The target was a CENP-V/GFA domain-containing protein from Herpotrichiellaceae.

Target sequence: MFANNVSKENSWMVCSGSVDQVPGHEQVSRLSLEKVMQHEFVGTTKDGGLALCLADFEGRSAPLFLQDSNGPTMLTAAGPPLSRSERAKPPYSNSGVAAPEGEPGMHTNQLSASCYCGGVAFQVTRPNSASTACSSPFPDLLVPYHSSSSENPTDVKWWLRANKYLAGTCACRSCRLGSGSPIQAWAFIPKANISQRDGSPIDYGIGTLQEIESSKDCFRNFCGTCGATVFWHSRTRPDLVDVSVGLLRAEEGSRAENWLQWWTERVSFQEDALDTVLIDNLQRGLSRIHSNG

Starting minibinder sequence: MDSKYPLFRFVPDPETNTITLEVSDNVPPRHRRLLEKEAEKMNEPLAKGEELEVVLRAEMERHGSLGPVGQLRQLEEELNR

A model of the two together, with the target as the first chain:
Amino acid sequence: MFANNVSKENSWMVCSGSVDQVPGHEQVSRLSLEKVMQHEFVGTTKDGGLALCLADFEGRSAPLFLQDSNGPTMLTAAGPPLSRSERAKPPYSNSGVAAPEGEPGMHTNQLSASCYCGGVAFQVTRPNSASTACSSPFPDLLVPYHSSSSENPTDVKWWLRANKYLAGTCACRSCRLGSGSPIQAWAFIPKANISQRDGSPIDYGIGTLQEIESSKDCFRNFCGTCGATVFWHSRTRPDLVDVSVGLLRAEEGSRAENWLQWWTERVSFQEDALDTVLIDNLQRGLSRIHSNG
Amino acid sequence: MDSKYPLFRFVPDPETNTITLEVSDNVPPRHRRLLEKEAEKMNEPLAKGEELEVVLRAEMERHGSLGPVGQLRQLEEELNR
Repeated sequence: MFANNVSKENSWMVCSGSVDQVPGHEQVSRLSLEKVMQHEFVGTTKDGGLALCLADFEGRSAPLFLQDSNGPTMLTAAGPPLSRSERAKPPYSNSGVAAPEGEPGMHTNQLSASCYCGGVAFQVTRPNSASTACSSPFPDLLVPYHSSSSENPTDVKWWLRANKYLAGTCACRSCRLGSGSPIQAWAFIPKANISQRDGSPIDYGIGTLQEIESSKDCFRNFCGTCGATVFWHSRTRPDLVDVSVGLLRAEEGSRAENWLQWWTERVSFQEDALDTVLIDNLQRGLSRIHSNG
Repeated sequence: MDSKYPLFRFVPDPETNTITLEVSDNVPPRHRRLLEKEAEKMNEPLAKGEELEVVLRAEMERHGSLGPVGQLRQLEEELNR
């Protein structure tokens, strides 16, 4: 998971997701406006996050700095690729000690989630009988909204991947403008598998959580204090919640790969992307990182 | 614009190679002025035919996304510095 900033001398820059489409020029190249130069603070992700998917722009390198641009970089295309377990291990938690047997977080039944300020906090459980008891139409990630029916007549439990949930990325206008990022990452989790820390059911007003109706029957939740994107949900699939991956506090790292299976064949609403080069490189990077299995 | 969502956006104008700020009436005047200054800073390189340089910061994942609410909060902190 990562956030986008437009860096400028002598001031805090606004996030690039706040740049909108030109009316009548949807899909017109926006590359002449923006150029990704580098990634910073990648060391906090433990696993490199989505920055590993965006290290190369068709031969031009975007270096991954562990901290700011004055510090060391993470090795990527020029060095040996990180294994999944190496990407998941935190460098700061005595990584010089022999790694425990098994992947971090593989045996835990609960995943904590919170925004950084702590105003929104909840827990996620592993897929169980409640996860299969609900039904949903297909999301755009799997069945493109503008060209296909979302009907799911055979009741495919598409959010489940063995003991993990499906995750994917989205490039739609509402995700960009709402999050301030050109890319939003979502995990598809049954509402029944999300609870408050005391075990009570989640609702869309807990803590500092705020809600807006971003389009008819579609709702977005964010922290009213720090502005973190938290949920997307819709009356058309009331049993599922899109949970921002950036809130998931997985031991293995920011991609939460012991909890999530990432969809690599499509970025949701990629046809609506503002920066098509960025989204094409993201999709290729997702495929590359997950093809080594 | 009167929308609660988005609170603000930057709209490119391909004829002038500039960014125009659009701000909701729900944004306080002091935040509007800060956003206007940011638009001026974005337009400086664009006026020279240069691209806006973007840094992707992974640490912001832990601080949450900087959507409209988060960006306004950070602009307010800048005012108090």

All structures and binding outcomes described here were computed, not measured.

## Variant 1

R9K/E59M/E61Q altered the binder's first strand and the loop after its third strand. Arg9 had formed a salt bridge with target Asp20 while lying near target Arg173, and Glu59 and Glu61 had rested against target Phe41 and Met1, respectively. The mutant complex was predicted to be far looser than that of the starting sequence, which remained the working design. No reliable binding mode emerged, so the loss could not be traced to any one contact or mutation.

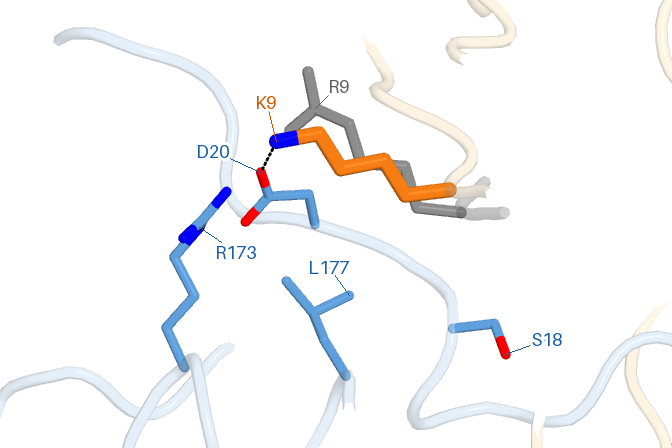
R9K is shown near target Ser18, Asp20, Arg173 and Leu177, with the old side chain in gray, the new one in orange and target residues in blue. Dashes in these pictures mark polar contacts in a single prediction; some don't hold up in repeat predictions, and the text doesn't count them.

## Variant 2

E50D/Q74F changed a loop residue and a second-helix residue of the binder, neither of which had touched the target consistently. With these mutations, predicted binding fell sharply, and they were discarded. The binder again could not be placed with confidence, and the original contacts offered no explanation.

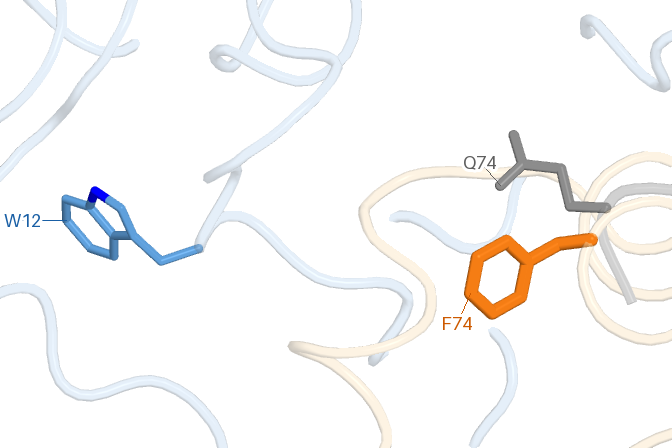
Q74F is shown with target Trp12.

## Variant 3

L56H lay in the binder's third strand, where Leu56 had packed against target Val36 and His39 and made backbone hydrogen bonds with target Gln38 and Glu40. The mutation was predicted to help binding and entered the working design.

His56 kept the backbone pairing, added a hydrogen bond to target His39, and contacted target Met1, Phe2 and Ala51 in place of Val36. Binder Glu53 and Val54 also engaged the target's N-terminal segment, although binder Arg57 lost its salt bridge with target Glu40. Histidine probably suited the site because its ring can both pack and hydrogen-bond, whereas a leucine side chain can only pack.

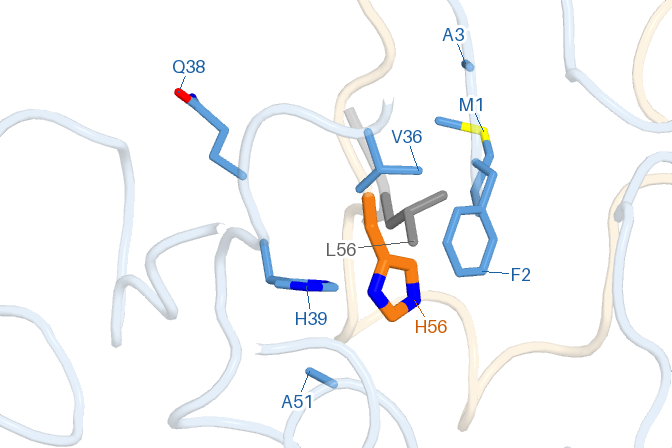
L56H is shown among target residues including Met1, Phe2, Val36, His39 and Ala51.

## Variant 4

P12Y/E61R/H63F combined one first-strand mutation with two in the binder's long loop. Pro12 had contacted target Val19, Val22 and Leu33, Glu61 had hydrogen-bonded to the backbone of target Leu50, and His63 had leaned on target Tyr116. Computed binding surpassed that of the working design, and all three mutations were carried forward.

The binder shifted on the target. Tyr12 made backbone hydrogen bonds with target Asp20 and Val22 and packed against target Leu31 and Leu33. Arg61 now met target Tyr116, while Phe63 lay against target Thr45, Gly49, Gly246 and Ser254. Proline lacks a backbone NH, so replacing it plausibly extended the strand pairing, but the contribution of each mutation was not isolated.

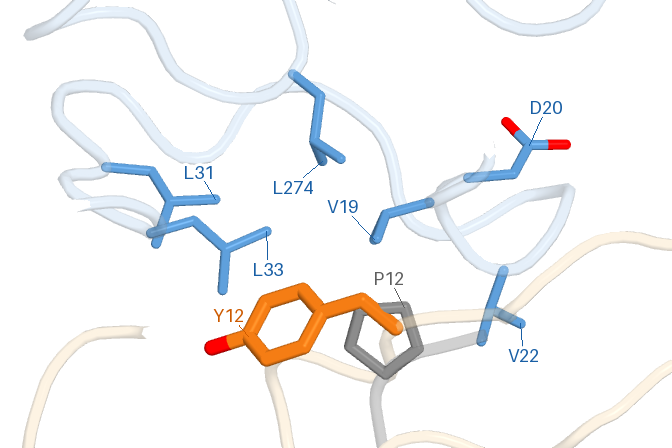
P12Y is shown with target Val19, Asp20, Val22, Leu31 and Leu33.

## Variant 5

E38A/E59D shortened two binder glutamates. Glu38, in the first helix, had contacted target Trp12 and Val14 and hydrogen-bonded to the backbone of target Met13, while Glu59 had rested on target Phe41. The edited binder was expected to bind more strongly and became the working design.

Ala38 stayed against target Trp12, and Asp59 contacted target Thr44 and Thr45, forming a hydrogen bond with the former. Binder Leu35 also reached target Trp12, and binder Lys41 reached target Ser7 and Lys8. The shorter acid may have fitted the threonine site better, and alanine may have let the helix settle, but either could have produced the gain.

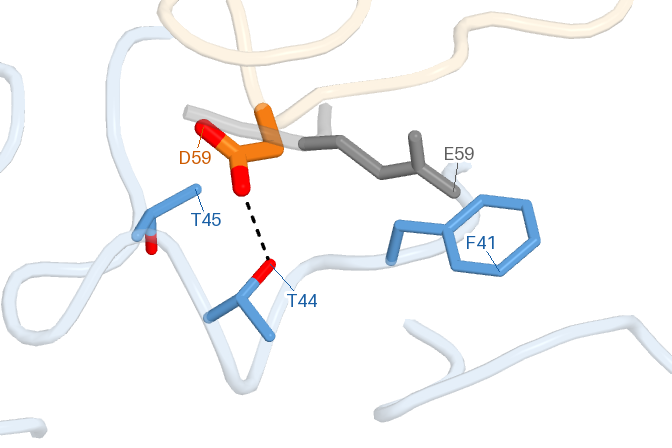
E59D is shown with target Phe41, Thr44 and Thr45.

## Variant 6

D59P replaced the binder aspartate that had hydrogen-bonded to target Thr44 and touched target Thr45. Modelled binding strength seemed much lower than for the working design, so Asp59 was retained. Pro59 only grazed target Phe41 and Thr44, and a restored salt bridge between binder Arg57 and target Glu40 did not compensate. Loss of the hydrogen bond probably contributed, as might proline's restriction of the loop backbone.

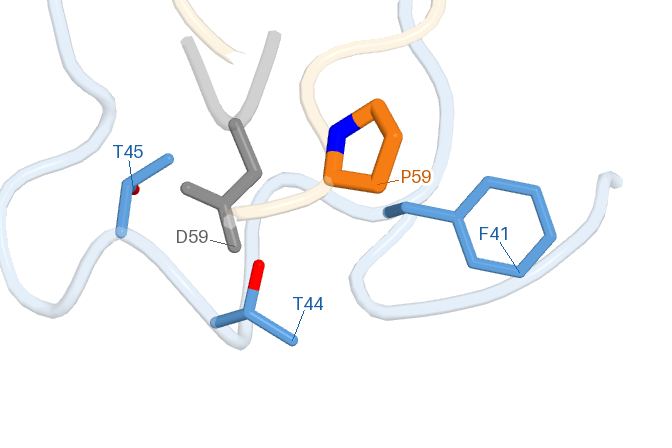
D59P is shown beside target Phe41, Thr44 and Thr45.

## Variant 7

Y12E/P14M/L35F affected three binder contacts. Tyr12 had paired with the target backbone at Asp20 and Val22 and touched target Leu33, Pro14 had met target His25 and Val28, and Leu35 had met target Trp12. The resulting complex was predicted to be looser, and the working design was unchanged.

Glu12 kept its contacts with target Asp20 and Leu33 but lost the bond to Val22. Met14 lay against target Ser29, and Phe35 had no stable partner. A carboxylate may be a poor neighbor for target Leu33, although the other two mutations also disturbed packing.

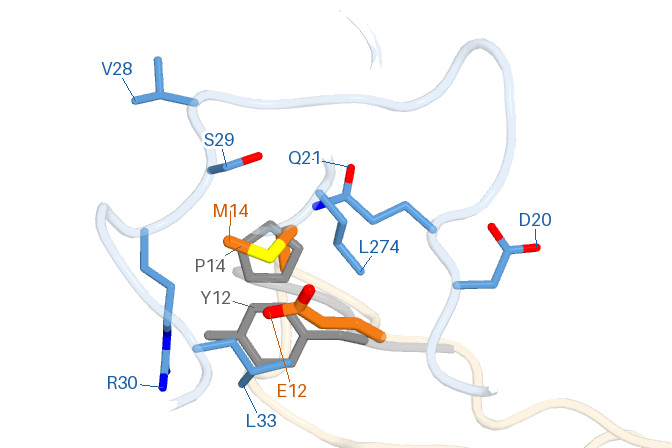
Y12E/P14M is shown with target residues including Asp20, Val28, Ser29 and Leu33.

## Variant 8

R61E restored the starting residue at this binder position. In the working design, Arg61 had come to hydrogen-bond with the backbone of target Thr44 and Ala250 and to lie along target Gly246, Arg249, Gly253 and Ser254. With the reversion, computed binding went down, so Arg61 was kept.

Glu61 made only a salt bridge with target Arg249. Arginine's reach and its ability to donate hydrogen bonds to backbone carbonyls apparently outweighed the cost of sitting beside another positive charge.

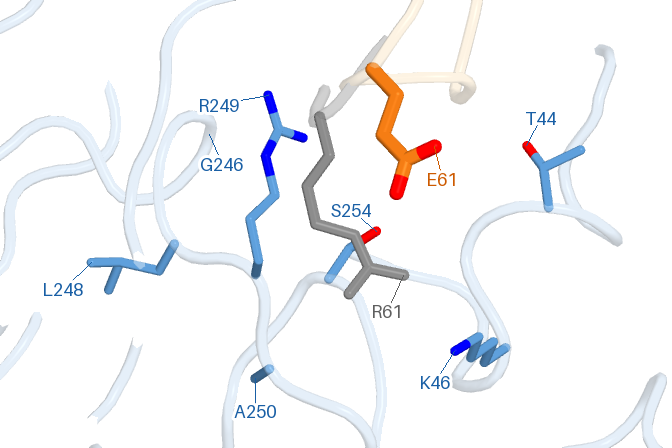
R61E is shown with target residues including Thr44, Gly246, Arg249, Ala250 and Ser254.

## Variant 9

S65I replaced a binder loop serine that had touched target Ser179 and hydrogen-bonded with target Gln184 and Thr229. The mutation was predicted to hinder binding and was not adopted. Ile65 lost those bonds and merely brushed target Ser179, Gly227, Ala228 and Thr229. A branched side chain with no hydroxyl was probably too bulky and too nonpolar for this site.

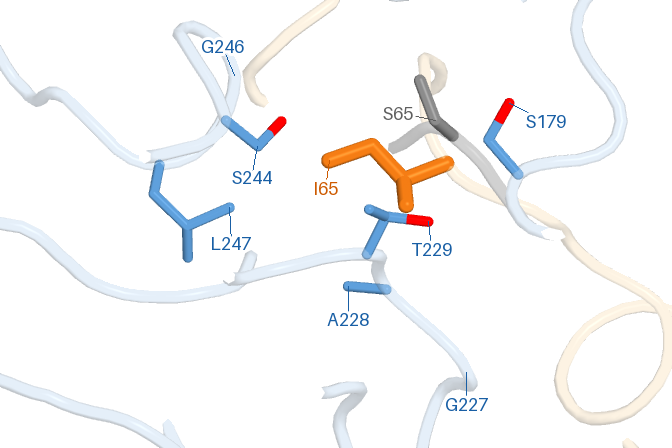
S65I is shown near target Ser179, Gly227, Ala228 and Thr229.

## Variant 10

L35V/D59Q changed binder Leu35, which had packed against target Trp12, and binder Asp59, which had engaged target Thr44 and Thr45. Predicted binding trailed that of the working design by a wide margin, and both mutations were dropped.

Val35 made no lasting contact, and Gln59 left the threonines for target Phe41, the partner of the original glutamate. Together with D59P, this suggested that the threonine site favors aspartate's short polar side chain, though the shortening at position 35 may have added to the loss.

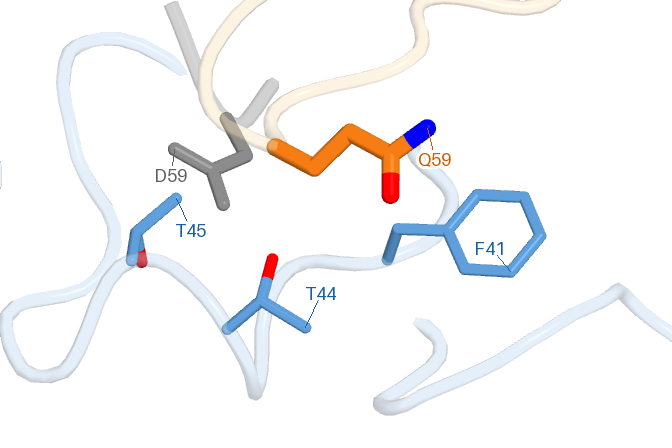
D59Q is shown with target Phe41, Thr44 and Thr45.

## Variant 11

L52A/L75E replaced two binder leucines. Leu52, in the third strand, had paired with the backbone of target Leu33 and Lys35 and packed against target Leu33 and Glu34. Leu75, in the second helix, had touched target Trp12. This binder was expected to bind less strongly and was set aside.

Ala52 preserved the backbone bonds but not the packing. Glu75 still touched target Trp12, whereas binder Leu35 and Ala38 no longer did. Reduced nonpolar contact at either site could have accounted for the decline.

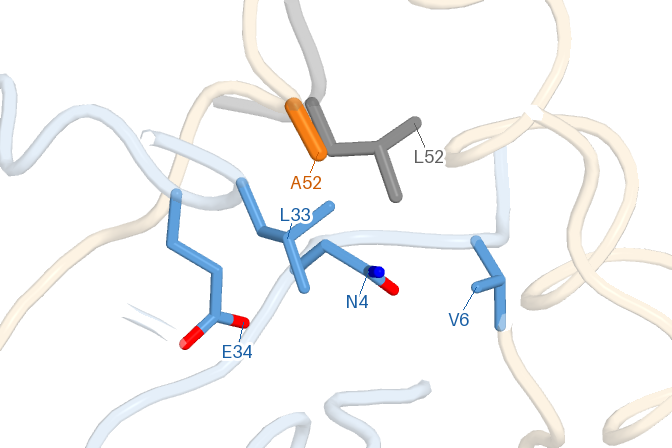
L52A is shown with target Asn4, Val6, Leu33 and Glu34.

## Variant 12

F10D/V69I/E78K altered the binder's first strand and second helix. Phe10 had covered target Val14, Ser18 and Val19, Val69 had touched target Phe222, and Glu78 had hydrogen-bonded to target Asn10 while contacting target Trp12. Computed binding strength appeared lower than for the working design, which was retained.

Asp10 kept the strand pairing and hydrogen-bonded to target Ser18 but no longer reached target Val14. Ile69 added a contact with target Gly227, and Lys78 bonded to the backbone of target Asn10. Exchanging an aromatic ring for a charge beside two valines was a plausible cause, though it was not tested alone.

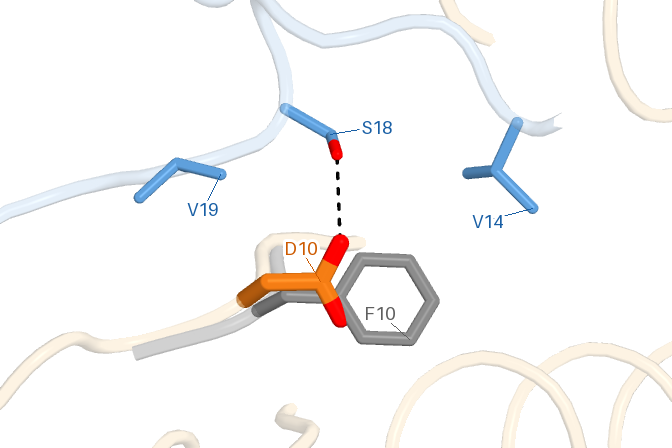
F10D is shown with target Val14, Ser18 and Val19.

## Variant 13

R73A/E78D shortened two side chains on the binder's second helix. Arg73 had hydrogen-bonded to the backbone of target Gly224, and Glu78 had engaged target Asn10 and Trp12. The modelled complex was likely looser than that of the working design, and neither mutation was kept. Ala73 had no consistent contact, and Asp78 only skimmed target Trp12. Both were probably too short to reach the former partners, and their effects could not be separated.

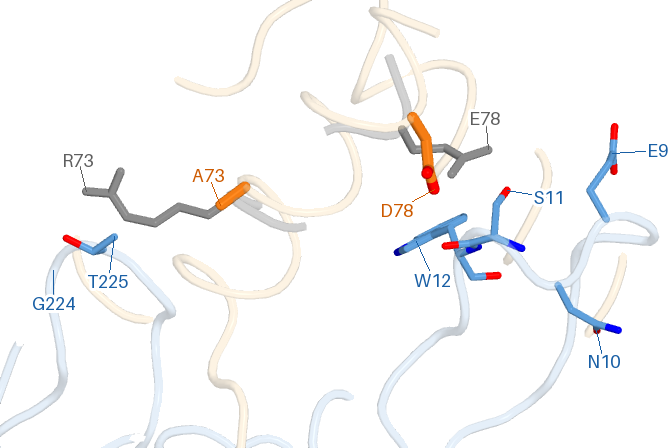
R73A/E78D is shown with target residues including Asn10, Trp12, Gly224 and Thr225.

## Variant 14

L35Y/R61Y placed tyrosines at two binder positions. Leu35 had contacted target Trp12, and Arg61 had bonded to the backbone of target Thr44 and Ala250 while lying along target Arg249 and its neighbors. The pair was predicted to hinder binding severely and was rejected.

Tyr35 and Tyr61 made only marginal contact with target Trp12 and Gly246, respectively. Rigid rings presumably could not reproduce leucine's fit or arginine's hydrogen bonds. Binder Lys41 also lost its contacts with target Ser7, Lys8 and Glu9, but similar losses had accompanied many unrelated mutations and did not point to a specific cause.

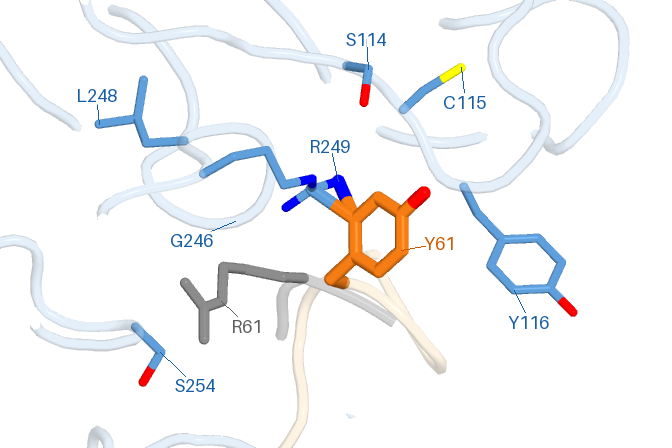
R61Y is shown with target residues including Tyr116, Gly246, Arg249 and Ser254.

## Final design

The best design was variant 5, which carried P12Y/E38A/L56H/E59D/E61R/H63F. It had a confidently modelled interface and was predicted to bind far better than the starting sequence.

Final sequence: MDSKYPLFRFVYDPETNTITLEVSDNVPPRHRRLLEKAAEKMNEPLAKGEELEVVHRADMRRFGSLGPVGQLRQLEEELNR

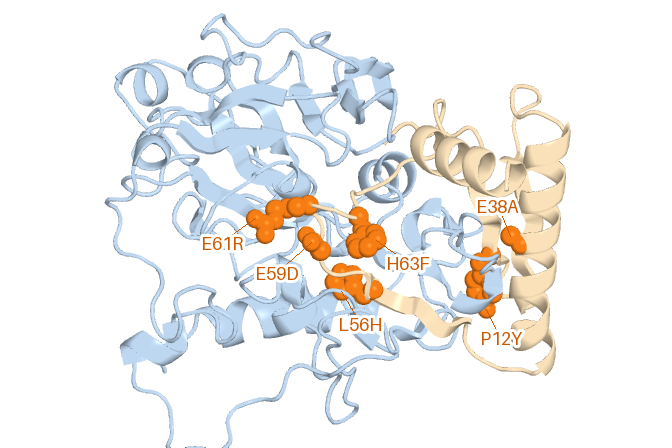
The final complex is shown with the target in pale blue, the binder in pale orange and the side chains that differ from the start as orange spheres.

## What the predictions favored

The predictions favored a binder that paired its first strand with target Ser18 to Val22 and its third strand with target Leu33 to Glu40 and the target's N-terminal segment. Single mutations gave the clearest side-chain preferences. These were histidine at binder position 56 to pack and hydrogen-bond at target His39, aspartate at 59 for target Thr44, arginine at 61 for the target backbone at Thr44 and Ala250, and a small polar serine at 65 for target Gln184 and Thr229.

Combined mutations gave less direct support for aromatic residues at binder positions 10 and 12 and leucine at 52, covering target Val14, Val19 and Leu33. They likewise favored binder Leu35, Ala38 and Leu75 around target Trp12, and the long side chains of binder Arg73 and Glu78 for reaching target Gly224 and Asn10.

The predictions argued against proline or glutamine at binder position 59, a bulky nonpolar residue at 65 and, less certainly, acids at 10, 12 or 75 and valine or aromatic rings at 35. They also disfavored giving up the hydrogen bonds and packing of binder Arg61 for a salt bridge with target Arg249.